# Mutating a nanobody against a bacterial two-component system response regulator

Target, a bacterial two-component system response regulator: MPQSANILVIEDEEPMRVLLAAELADEGYDVVTAASGEEGLALFDAKRPDLVILDIKMAGIGGMKTLELMRERTLDVPVLLFTAYPEYKQDFNAWASDDYVVKSSDMAPLKEKIRFHLSARRNR

Starting nanobody (both chains are numbered sequentially, with no antibody scheme): QVQLVESGGGLVQAGGSLRLSCAASGRTSSINAIGWFRQAQGKEREFVATINWDSGSTYYTNSVKGRFTISRDDATNTVYLQMNSLKPEDTAIYYCAAKVPEFGGGYFRVNLYDYWGQGTQVTVSS

This is the structural model for those sequences.
Amino acid sequence: MPQSANILVIEDEEPMRVLLAAELADEGYDVVTAASGEEGLALFDAKRPDLVILDIKMAGIGGMKTLELMRERTLDVPVLLFTAYPEYKQDFNAWASDDYVVKSSDMAPLKEKIRFHLSARRNR
Amino acid sequence: QVQLVESGGGLVQAGGSLRLSCAASGRTSSINAIGWFRQAQGKEREFVATINWDSGSTYYTNSVKGRFTISRDDATNTVYLQMNSLKPEDTAIYYCAAKVPEFGGGYFRVNLYDYWGQGTQVTVSS
């Protein structure tokens, strides 16, 4: 697999969005960012990513509606929820995603889950 | 440990009905969802339907909506798949599977289910 995976990051807080883009680019991924669910859906439609990282708590349509609309488009693209709010793990609407990572200063868990879901997708 | 046993498969004419059962035993309190998947000859295993263990919420692949109904009997820890208006394209081995994760996401993904039954053949003749 010599090609870089394309990751779409949907996060409305600029400092976190910049951090995620930098951390994932250092891992060798092609990263595209969106500041809102609306922008994220437009990018998703324009160029289907290999994986989506989605914050639940955002202004506008919000993360849960964004997730719903992505699943209406396709089930094929892994979507990882990345949020400060662990209580959403038991929210049945969040279960339309593939995985759930609580925000912390340690990015290793997120990176591990990205590798897992990208690998599972390629080995289908 | 969770054990799953399917039953109710068989041969049926197009337009007919079958009801599949999936009896769960063992550590059933840890089950997050029970799903039905199917595999036609020469094809990959594909998602059919799932039921969330606690809420009872159900999800279906588009090709079975309106024809198949998944349900659960809480008293017996048994999940049913009622299949109506069957078509030859529904011919497959049907598997039930249990998802036991800390997070219940990915209920439509084969690789995220932890326990599988042996499968039951459904053959729909034209």

Every structure and outcome described here is computed, so all statements about binding are predictions rather than measurements.

## Candidate 1

Q: What happens when the starting nanobody, our first template, takes D54N and S55Y in CDR2 and N111Q in CDR3?

A: The candidate ranks lower. In the template, Asp54 has no lasting contact, Ser55 rests against the target's Phe92, and Asn111 grazes the target's Ala120. The mutations remove a charge, add a ring and lengthen an amide side chain. The mutant cannot be placed reliably on the target, and no single change can be blamed.

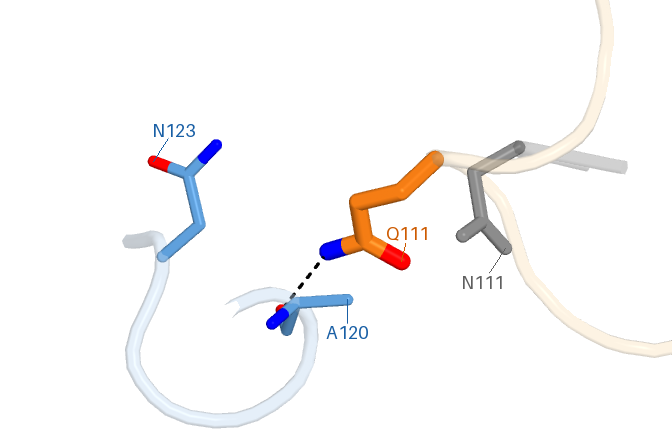
N111Q near the target's Ala120 and Asn123, with the old side chain in gray, the new one in orange and target residues in blue. Here and below, any dashes link polar atoms that lie close in one sampled model; the text goes by what most predictions agree on, which may be fewer bonds.

## Candidate 2

Q: How do F103D, G105F and F108G, all in CDR3, fare together?

A: They underperform badly in silico. The template's Phe103 lies against target residues Lys89, Ala94, Trp95, Asp99 and Tyr100, while its Phe108 covers Arg71, Leu75 and Ala96. Both rings are removed, and a new one replaces Gly105, which skims the target's Trp95, Ser97 and Asp98. No dependable binding mode emerges, plausibly through lost packing, crowding or both.

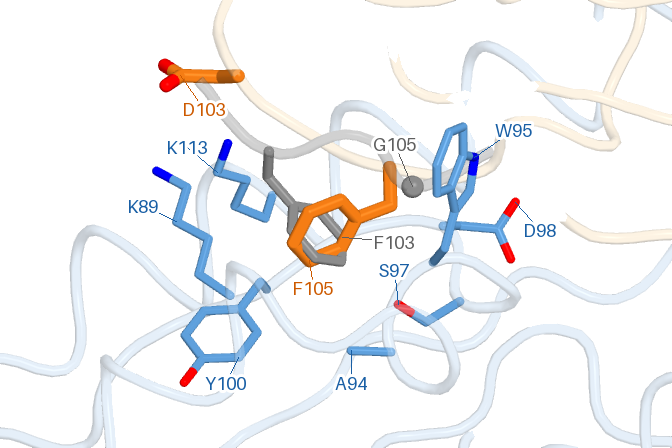
G105F and F103D, with target residues including Lys89, Trp95, Asp98 and Tyr100.

## Candidate 3

Q: What does R109Y in CDR3 do by itself?

A: It ranks far lower. The binder's Arg109 forms a salt bridge with the target's Asp98 and hydrogen-bonds to the backbone of target residues Leu75 and Val77. The tyrosine mutant has no well-defined position on the target. Arginine's charge and multiple hydrogen-bond donors probably matter here, even with the target's positive Arg71 close by.

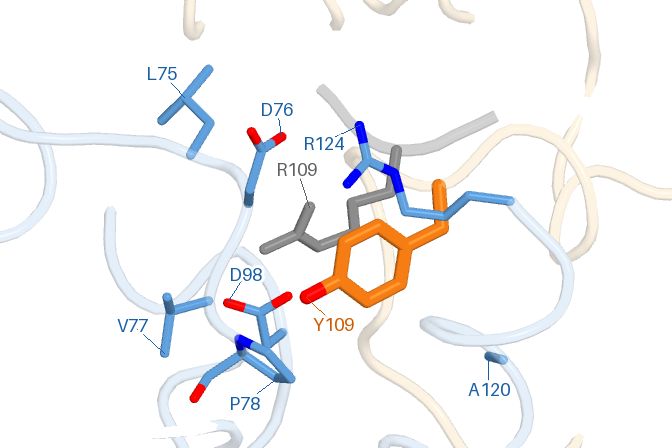
R109Y, with target residues including Leu75, Val77 and Asp98.

## Candidate 4

Q: How does S55Y in CDR2 perform alone?

A: It underperforms the template in silico. A tyrosine could in principle offer the target's Phe92 more surface than serine does, but the predicted complex becomes uncertain. The contacts do not explain why. In this template, the mutation is enough to lower the ranking without the other changes of candidate 1.

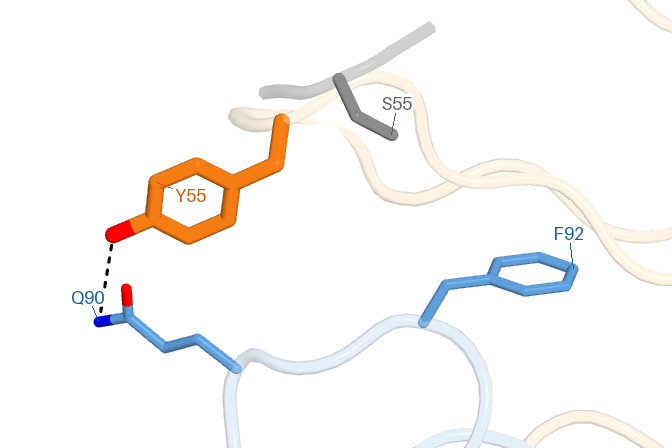
S55Y beside the target's Gln90 and Phe92.

## Candidate 5

Q: What comes of combining N32Y in CDR1, S55Y in CDR2 and Y107A in CDR3?

A: This candidate outperforms the template in silico. The binder's Tyr32 presses against the target's Trp95, which Asn32 only brushed. Tyr55 meets the target's Phe92, and the small Ala107 keeps the contact with Trp95 that Tyr107 had.

Other binder residues join in: framework Phe47 reaches the target's Leu75, Thr50 touches Trp95, and Ser57 hydrogen-bonds to it. Meanwhile, the binder's Phe103 loses its contact with Trp95, and Gly106 its backbone hydrogen bond to that residue. Shrinking position 107 may let the tryptophan settle against CDR1 and CDR2, though no candidate isolates that effect. Since S55Y alone ranks lower, its effect may depend on its companions. All three mutations go into the new template.

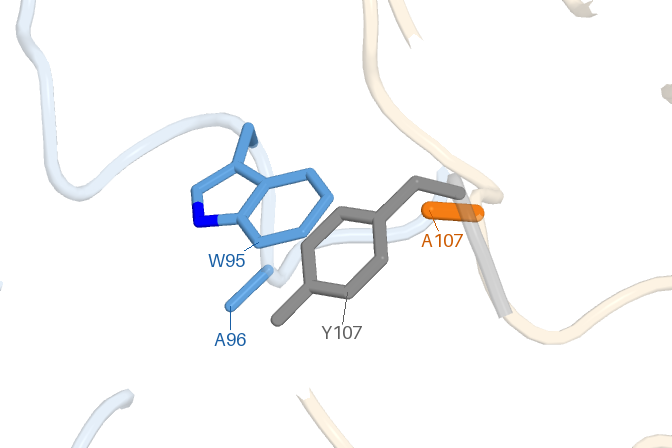
Y107A beside the target's Trp95 and Ala96.

## Candidate 6

Q: What is the effect of F108P in CDR3?

A: The ranking drops far below the template's. The binder's Phe108 spans the target's Arg71, Leu75 and Ala96, and with proline no trustworthy complex is predicted. Proline has less reach, lacks a backbone NH and restricts the loop, so lost packing and altered loop shape are both possible causes.

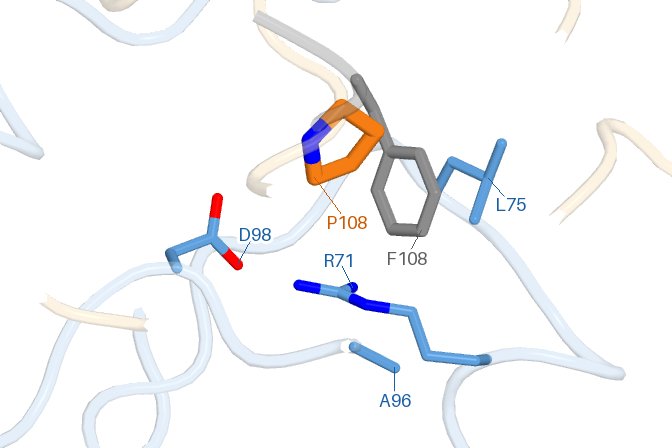
F108P, with the target's Arg71, Leu75, Ala96 and Asp98.

## Candidate 7

Q: Where do the CDR3 mutations E102D, F103I and N111Q leave the design?

A: It ranks lower. The binder's Glu102 has a salt bridge to the target's Lys89, whereas the shorter Asp102 only grazes Gln90. Of Phe103's target partners, Lys89, Ala94, Asp99 and Tyr100, Ile103 keeps just Tyr100. Gln111 sits more firmly against the target's Phe116 and Ala120, and the binder's Ala33 gains contact with Trp95. In this combination, those gains apparently fail to offset the losses around Lys89.

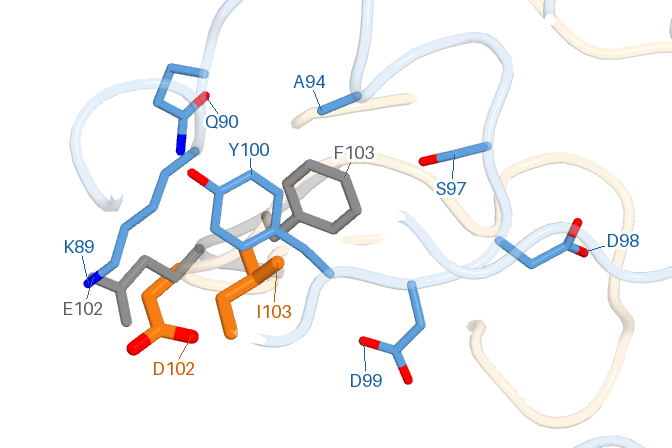
F103I and E102D, with target residues including Lys89, Gln90 and Tyr100.

## Candidate 8

Q: How does the template respond to Y32L in CDR1, Y55E in CDR2 and L112F in CDR3?

A: The result underperforms by a wide margin in silico. The mutations remove the rings facing the target's Trp95 and Phe92, put a charge by Phe92, and enlarge the side chain facing the target's Phe116. The mutant's placement is unreliable. Lost aromatic contacts may contribute, but the three effects cannot be separated.

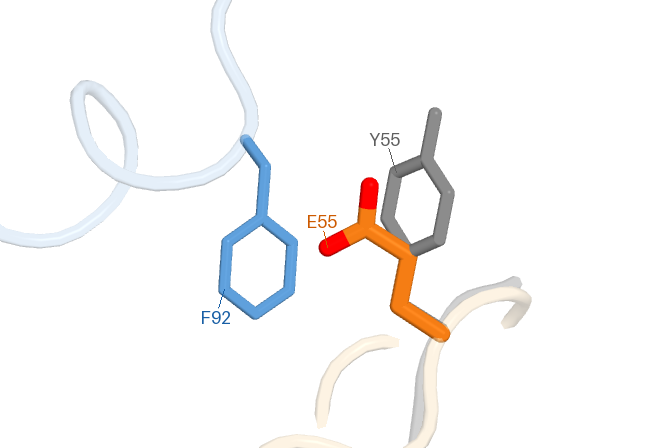
Y55E beside the target's Phe92, with the variant laid onto the earlier design's pose.

## Candidate 9

Q: What about I51V in CDR2 with F103W and G106D in CDR3?

A: This set ranks much lower, with no convincing complex. The template's Ile51 only skims the target's Trp95, but Phe103 fills the patch by Lys89 and Tyr100, and Gly106 makes a backbone hydrogen bond with the target's Ser97. Tryptophan could be too bulky for that patch, or aspartate could disturb the loop near the target's acidic Asp98.

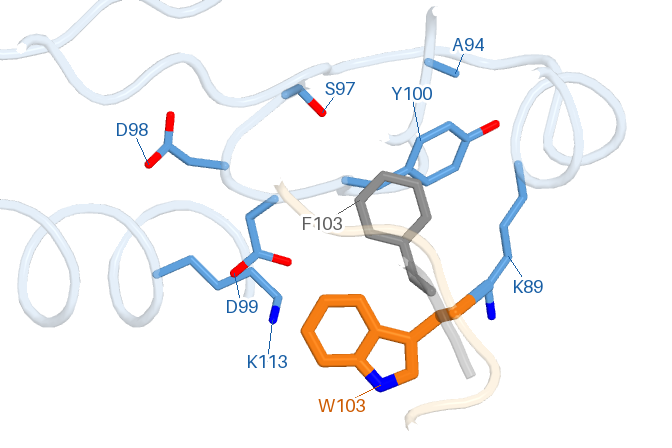
F103W, with target residues including Lys89, Ala94, Asp99 and Tyr100.

## Candidate 10

Q: How do I51N in CDR2 and F108Y and R109Y in CDR3 compare with the template?

A: They underperform it heavily in silico, and the binding mode is unresolved. The mutations make position 51 polar, add a hydroxyl to the ring facing the target's Leu75, and remove the charge that pairs with its Asp98. R109Y alone is very costly in the starting design and could account for this result, so little can be concluded about the other two.

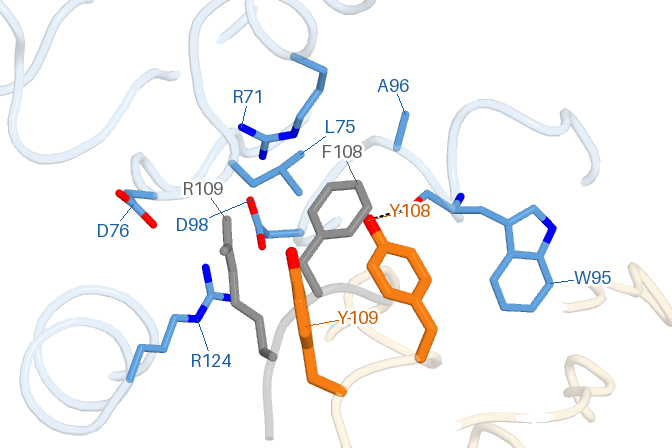
R109Y and F108Y, with target residues including Arg71, Leu75, Ala96 and Asp98.

## Candidate 11

Q: What follows from S57Y in CDR2 plus G105V and F108L in CDR3?

A: A far lower rank follows. The template's Ser57 touches the target's Phe92 and hydrogen-bonds to Trp95, a role a large tyrosine may be unable to fill. Valine adds branched bulk where the binder's Gly105 passes the target, and leucine gives up the flat ring over the target's Leu75. With no reliable complex to inspect, each remains a suspect.

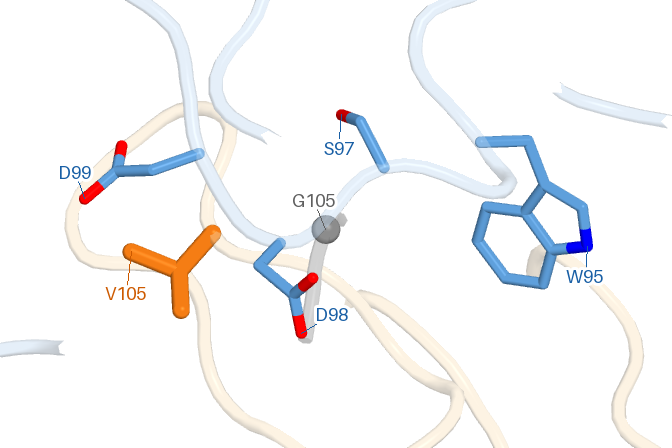
G105V, with the target's Trp95, Ser97, Asp98 and Asp99.

## Candidate 12

Q: What does P101Q in CDR3 change?

A: The candidate ranks far below the template. The binder's Pro101 has no persistent contact with the target, yet the glutamine mutant cannot be positioned with confidence. Contacts do not explain this. Proline's rigid backbone may help hold CDR3 in shape.

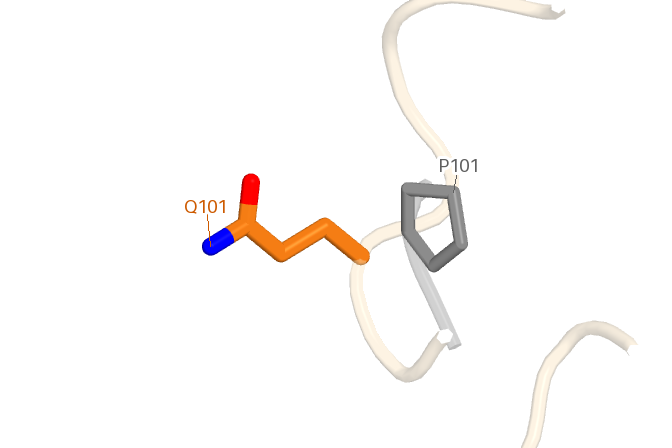
P101Q, with no target residue close enough to be drawn.

## Candidate 13

Q: How do E102Y, G104Y and N111F in CDR3 turn out?

A: They underperform severely in silico. The template's Glu102 pairs with the target's Lys89, Gly104 brushes its Trp95, and Asn111 brushes its Phe116 and Ala120. Three added rings leave the predicted complex in doubt. They may crowd the interface, and losing glycine's flexibility or glutamate's charge could add to the cost.

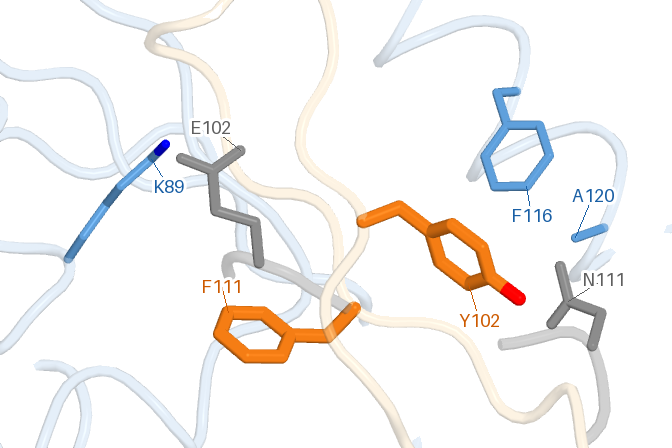
N111F and E102Y, with the target's Lys89, Phe116 and Ala120, and the variant laid onto the earlier design's pose.

## Candidate 14

Q: What is the outcome of A33V in CDR1, Y59Q in CDR2 and G105S in CDR3?

A: The design ranks much lower and has no dependable placement. The template's Tyr59 lies across the target's Leu75, Trp95 and Ala96, a nonpolar surface that glutamine probably covers less well. Its Ala33 and Gly105 both graze Trp95, and both grow. Every replacement of Gly105 so far accompanies a large drop, but always alongside other mutations.

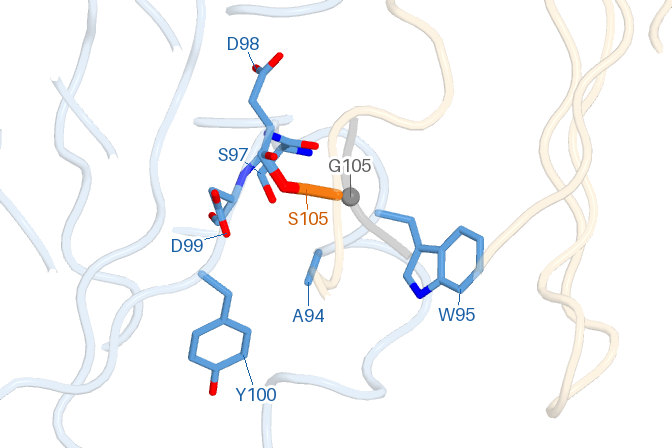
G105S, with target residues including Trp95, Ser97 and Asp98.

## Candidate 15

Q: How does L112G in CDR3 fare?

A: It ranks higher than the template. The binder's Leu112 leans on the target's Phe116, while Gly112 has no lasting contact. Elsewhere, the binder's Arg109 gains contact with the target's Asp76, and Gly106 loses its backbone hydrogen bond to the target's Ser97. These changes do not clearly explain the gain, though glycine may let CDR3 settle more comfortably. L112G is carried into the template.

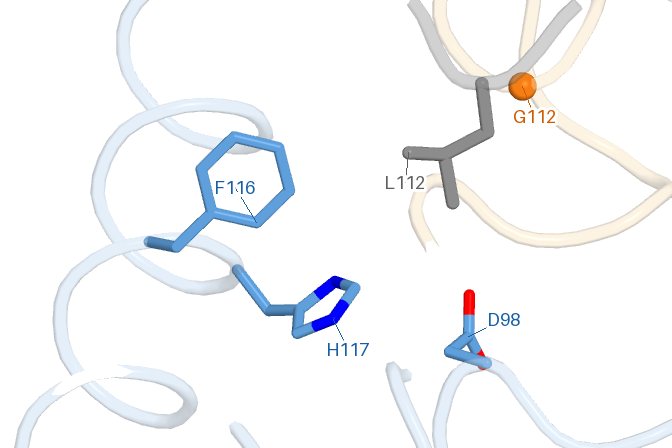
L112G, with the target's Asp98, Phe116 and His117.

## Candidate 16

Q: What happens with R109D in CDR3?

A: It underperforms drastically in silico, yielding no credible complex. Aspartate removes the like-charge pairing with the target's Arg71. However, it cannot reproduce arginine's salt bridge to Asp98 or its hydrogen bond to the Leu75 backbone, and it brings negative charge toward the target's Asp76 and Asp98. Together with R109Y, this suggests that the site wants a long, positive side chain.

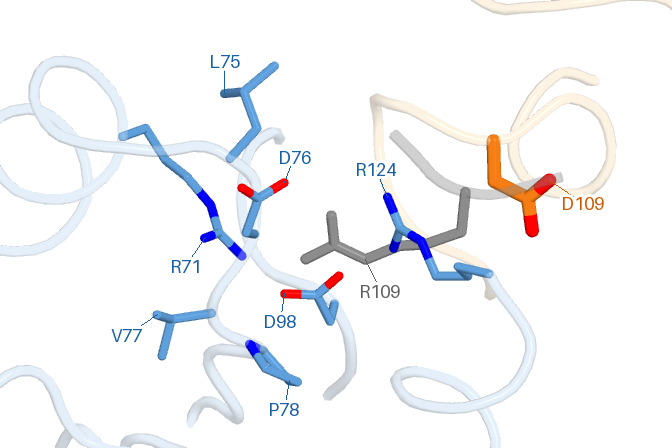
R109D, with target residues including Arg71, Leu75, Asp76 and Asp98.

## Candidate 17

Q: What results from D54N in CDR2 with E102D and F103I in CDR3?

A: The candidate ranks about level with the template, which is retained. Binder position 54 stays out of steady contact. Asp102 forms a salt bridge with the target's Lys89, which Glu102 only grazes in this template. Ile103 keeps all of Phe103's target partners and adds Ser97 and Asp98, while the binder's Arg109 loses contact with Asp76.

The same two CDR3 mutations lose contacts in candidate 7, so their effect seems to depend on the surrounding sequence. Here, their extra contacts bring no higher rank.

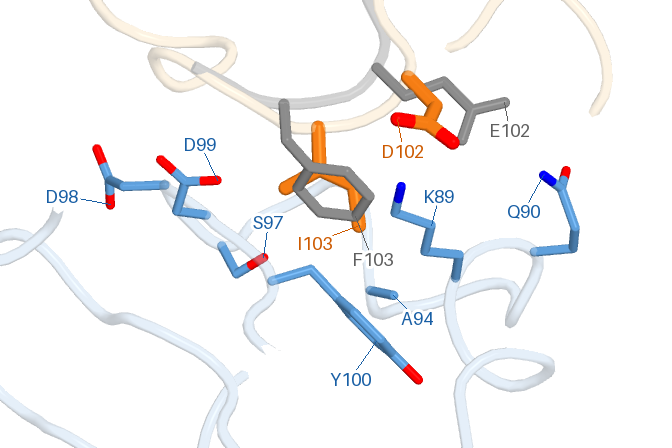
F103I and E102D, with target residues including Lys89, Ser97, Asp98 and Tyr100.

## Candidate 18

Q: What does V110Y in CDR3 do?

A: It ranks far lower. The binder's Val110 has no stable contact, and tyrosine merely grazes the target's Asn123. Neighboring Arg109 shifts away from the target's Arg71, trades packing against Asp76 for a hydrogen bond to its backbone, and reaches Pro78. The binder's Ser57 also gains packing against Trp95. These contacts do not account for so large a drop, although the bulky ring may disturb the loop.

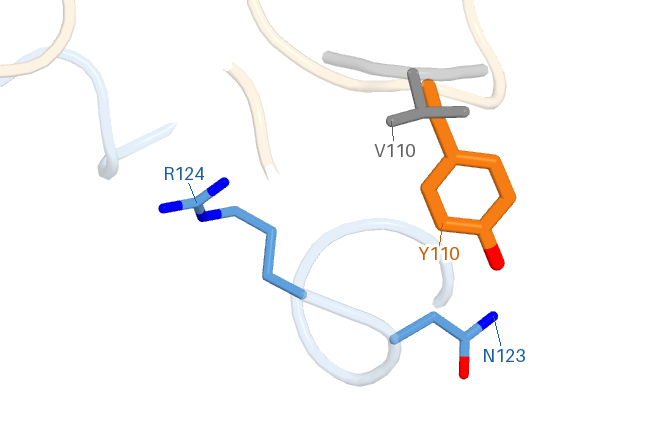
V110Y near the target's Asn123 and Arg124.

## What the predictions favor

The best design is candidate 15, carrying N32Y, S55Y, Y107A and L112G. It ranks far higher than the starting nanobody, and its predicted interface is moderately confident.

Final sequence: QVQLVESGGGLVQAGGSLRLSCAASGRTSSIYAIGWFRQAQGKEREFVATINWDYGSTYYTNSVKGRFTISRDDATNTVYLQMNSLKPEDTAIYYCAAKVPEFGGGAFRVNGYDYWGQGTQVTVSS

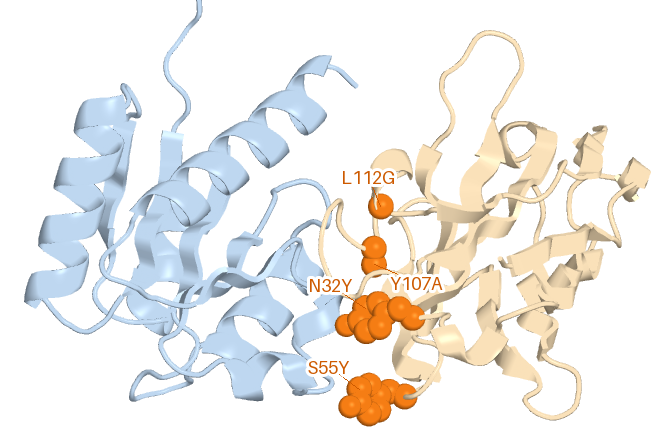
The whole final complex, with the target in pale blue, the binder in pale orange and side chains that differ from the start as orange spheres.

The predictions favor surrounding the target's Trp95 with a mix of rings and small side chains: the binder's Tyr32, Thr50, Asn52, Tyr59 and Ala107, plus a hydrogen bond from Ser57. The binder's Tyr55 meets the target's Phe92, but is supported only in combination with N32Y and Y107A.

Two further patches take hydrophobic side chains. The binder's Phe108 covers the target's Arg71, Leu75 and Ala96, with Phe47 and Tyr59 also on Leu75. Its Phe103 lies against the target's Lys89, Ala94, Asp99 and Tyr100, where isoleucine can serve in some contexts. The clearest polar preference is arginine at binder position 109, pairing with the target's Asp98 and hydrogen-bonding to the Leu75 backbone.

In CDR3, the predictions favor keeping Pro101 and Val110 and choosing glycine over leucine at 112, although none of the three holds a steady contact. They argue against replacing Arg109, putting proline at 108 or adding a large ring at 110. More tentatively, they favor leaving the glycines at 104 to 106 intact, where the binder's Gly104 makes a backbone hydrogen bond with the target's Asp98.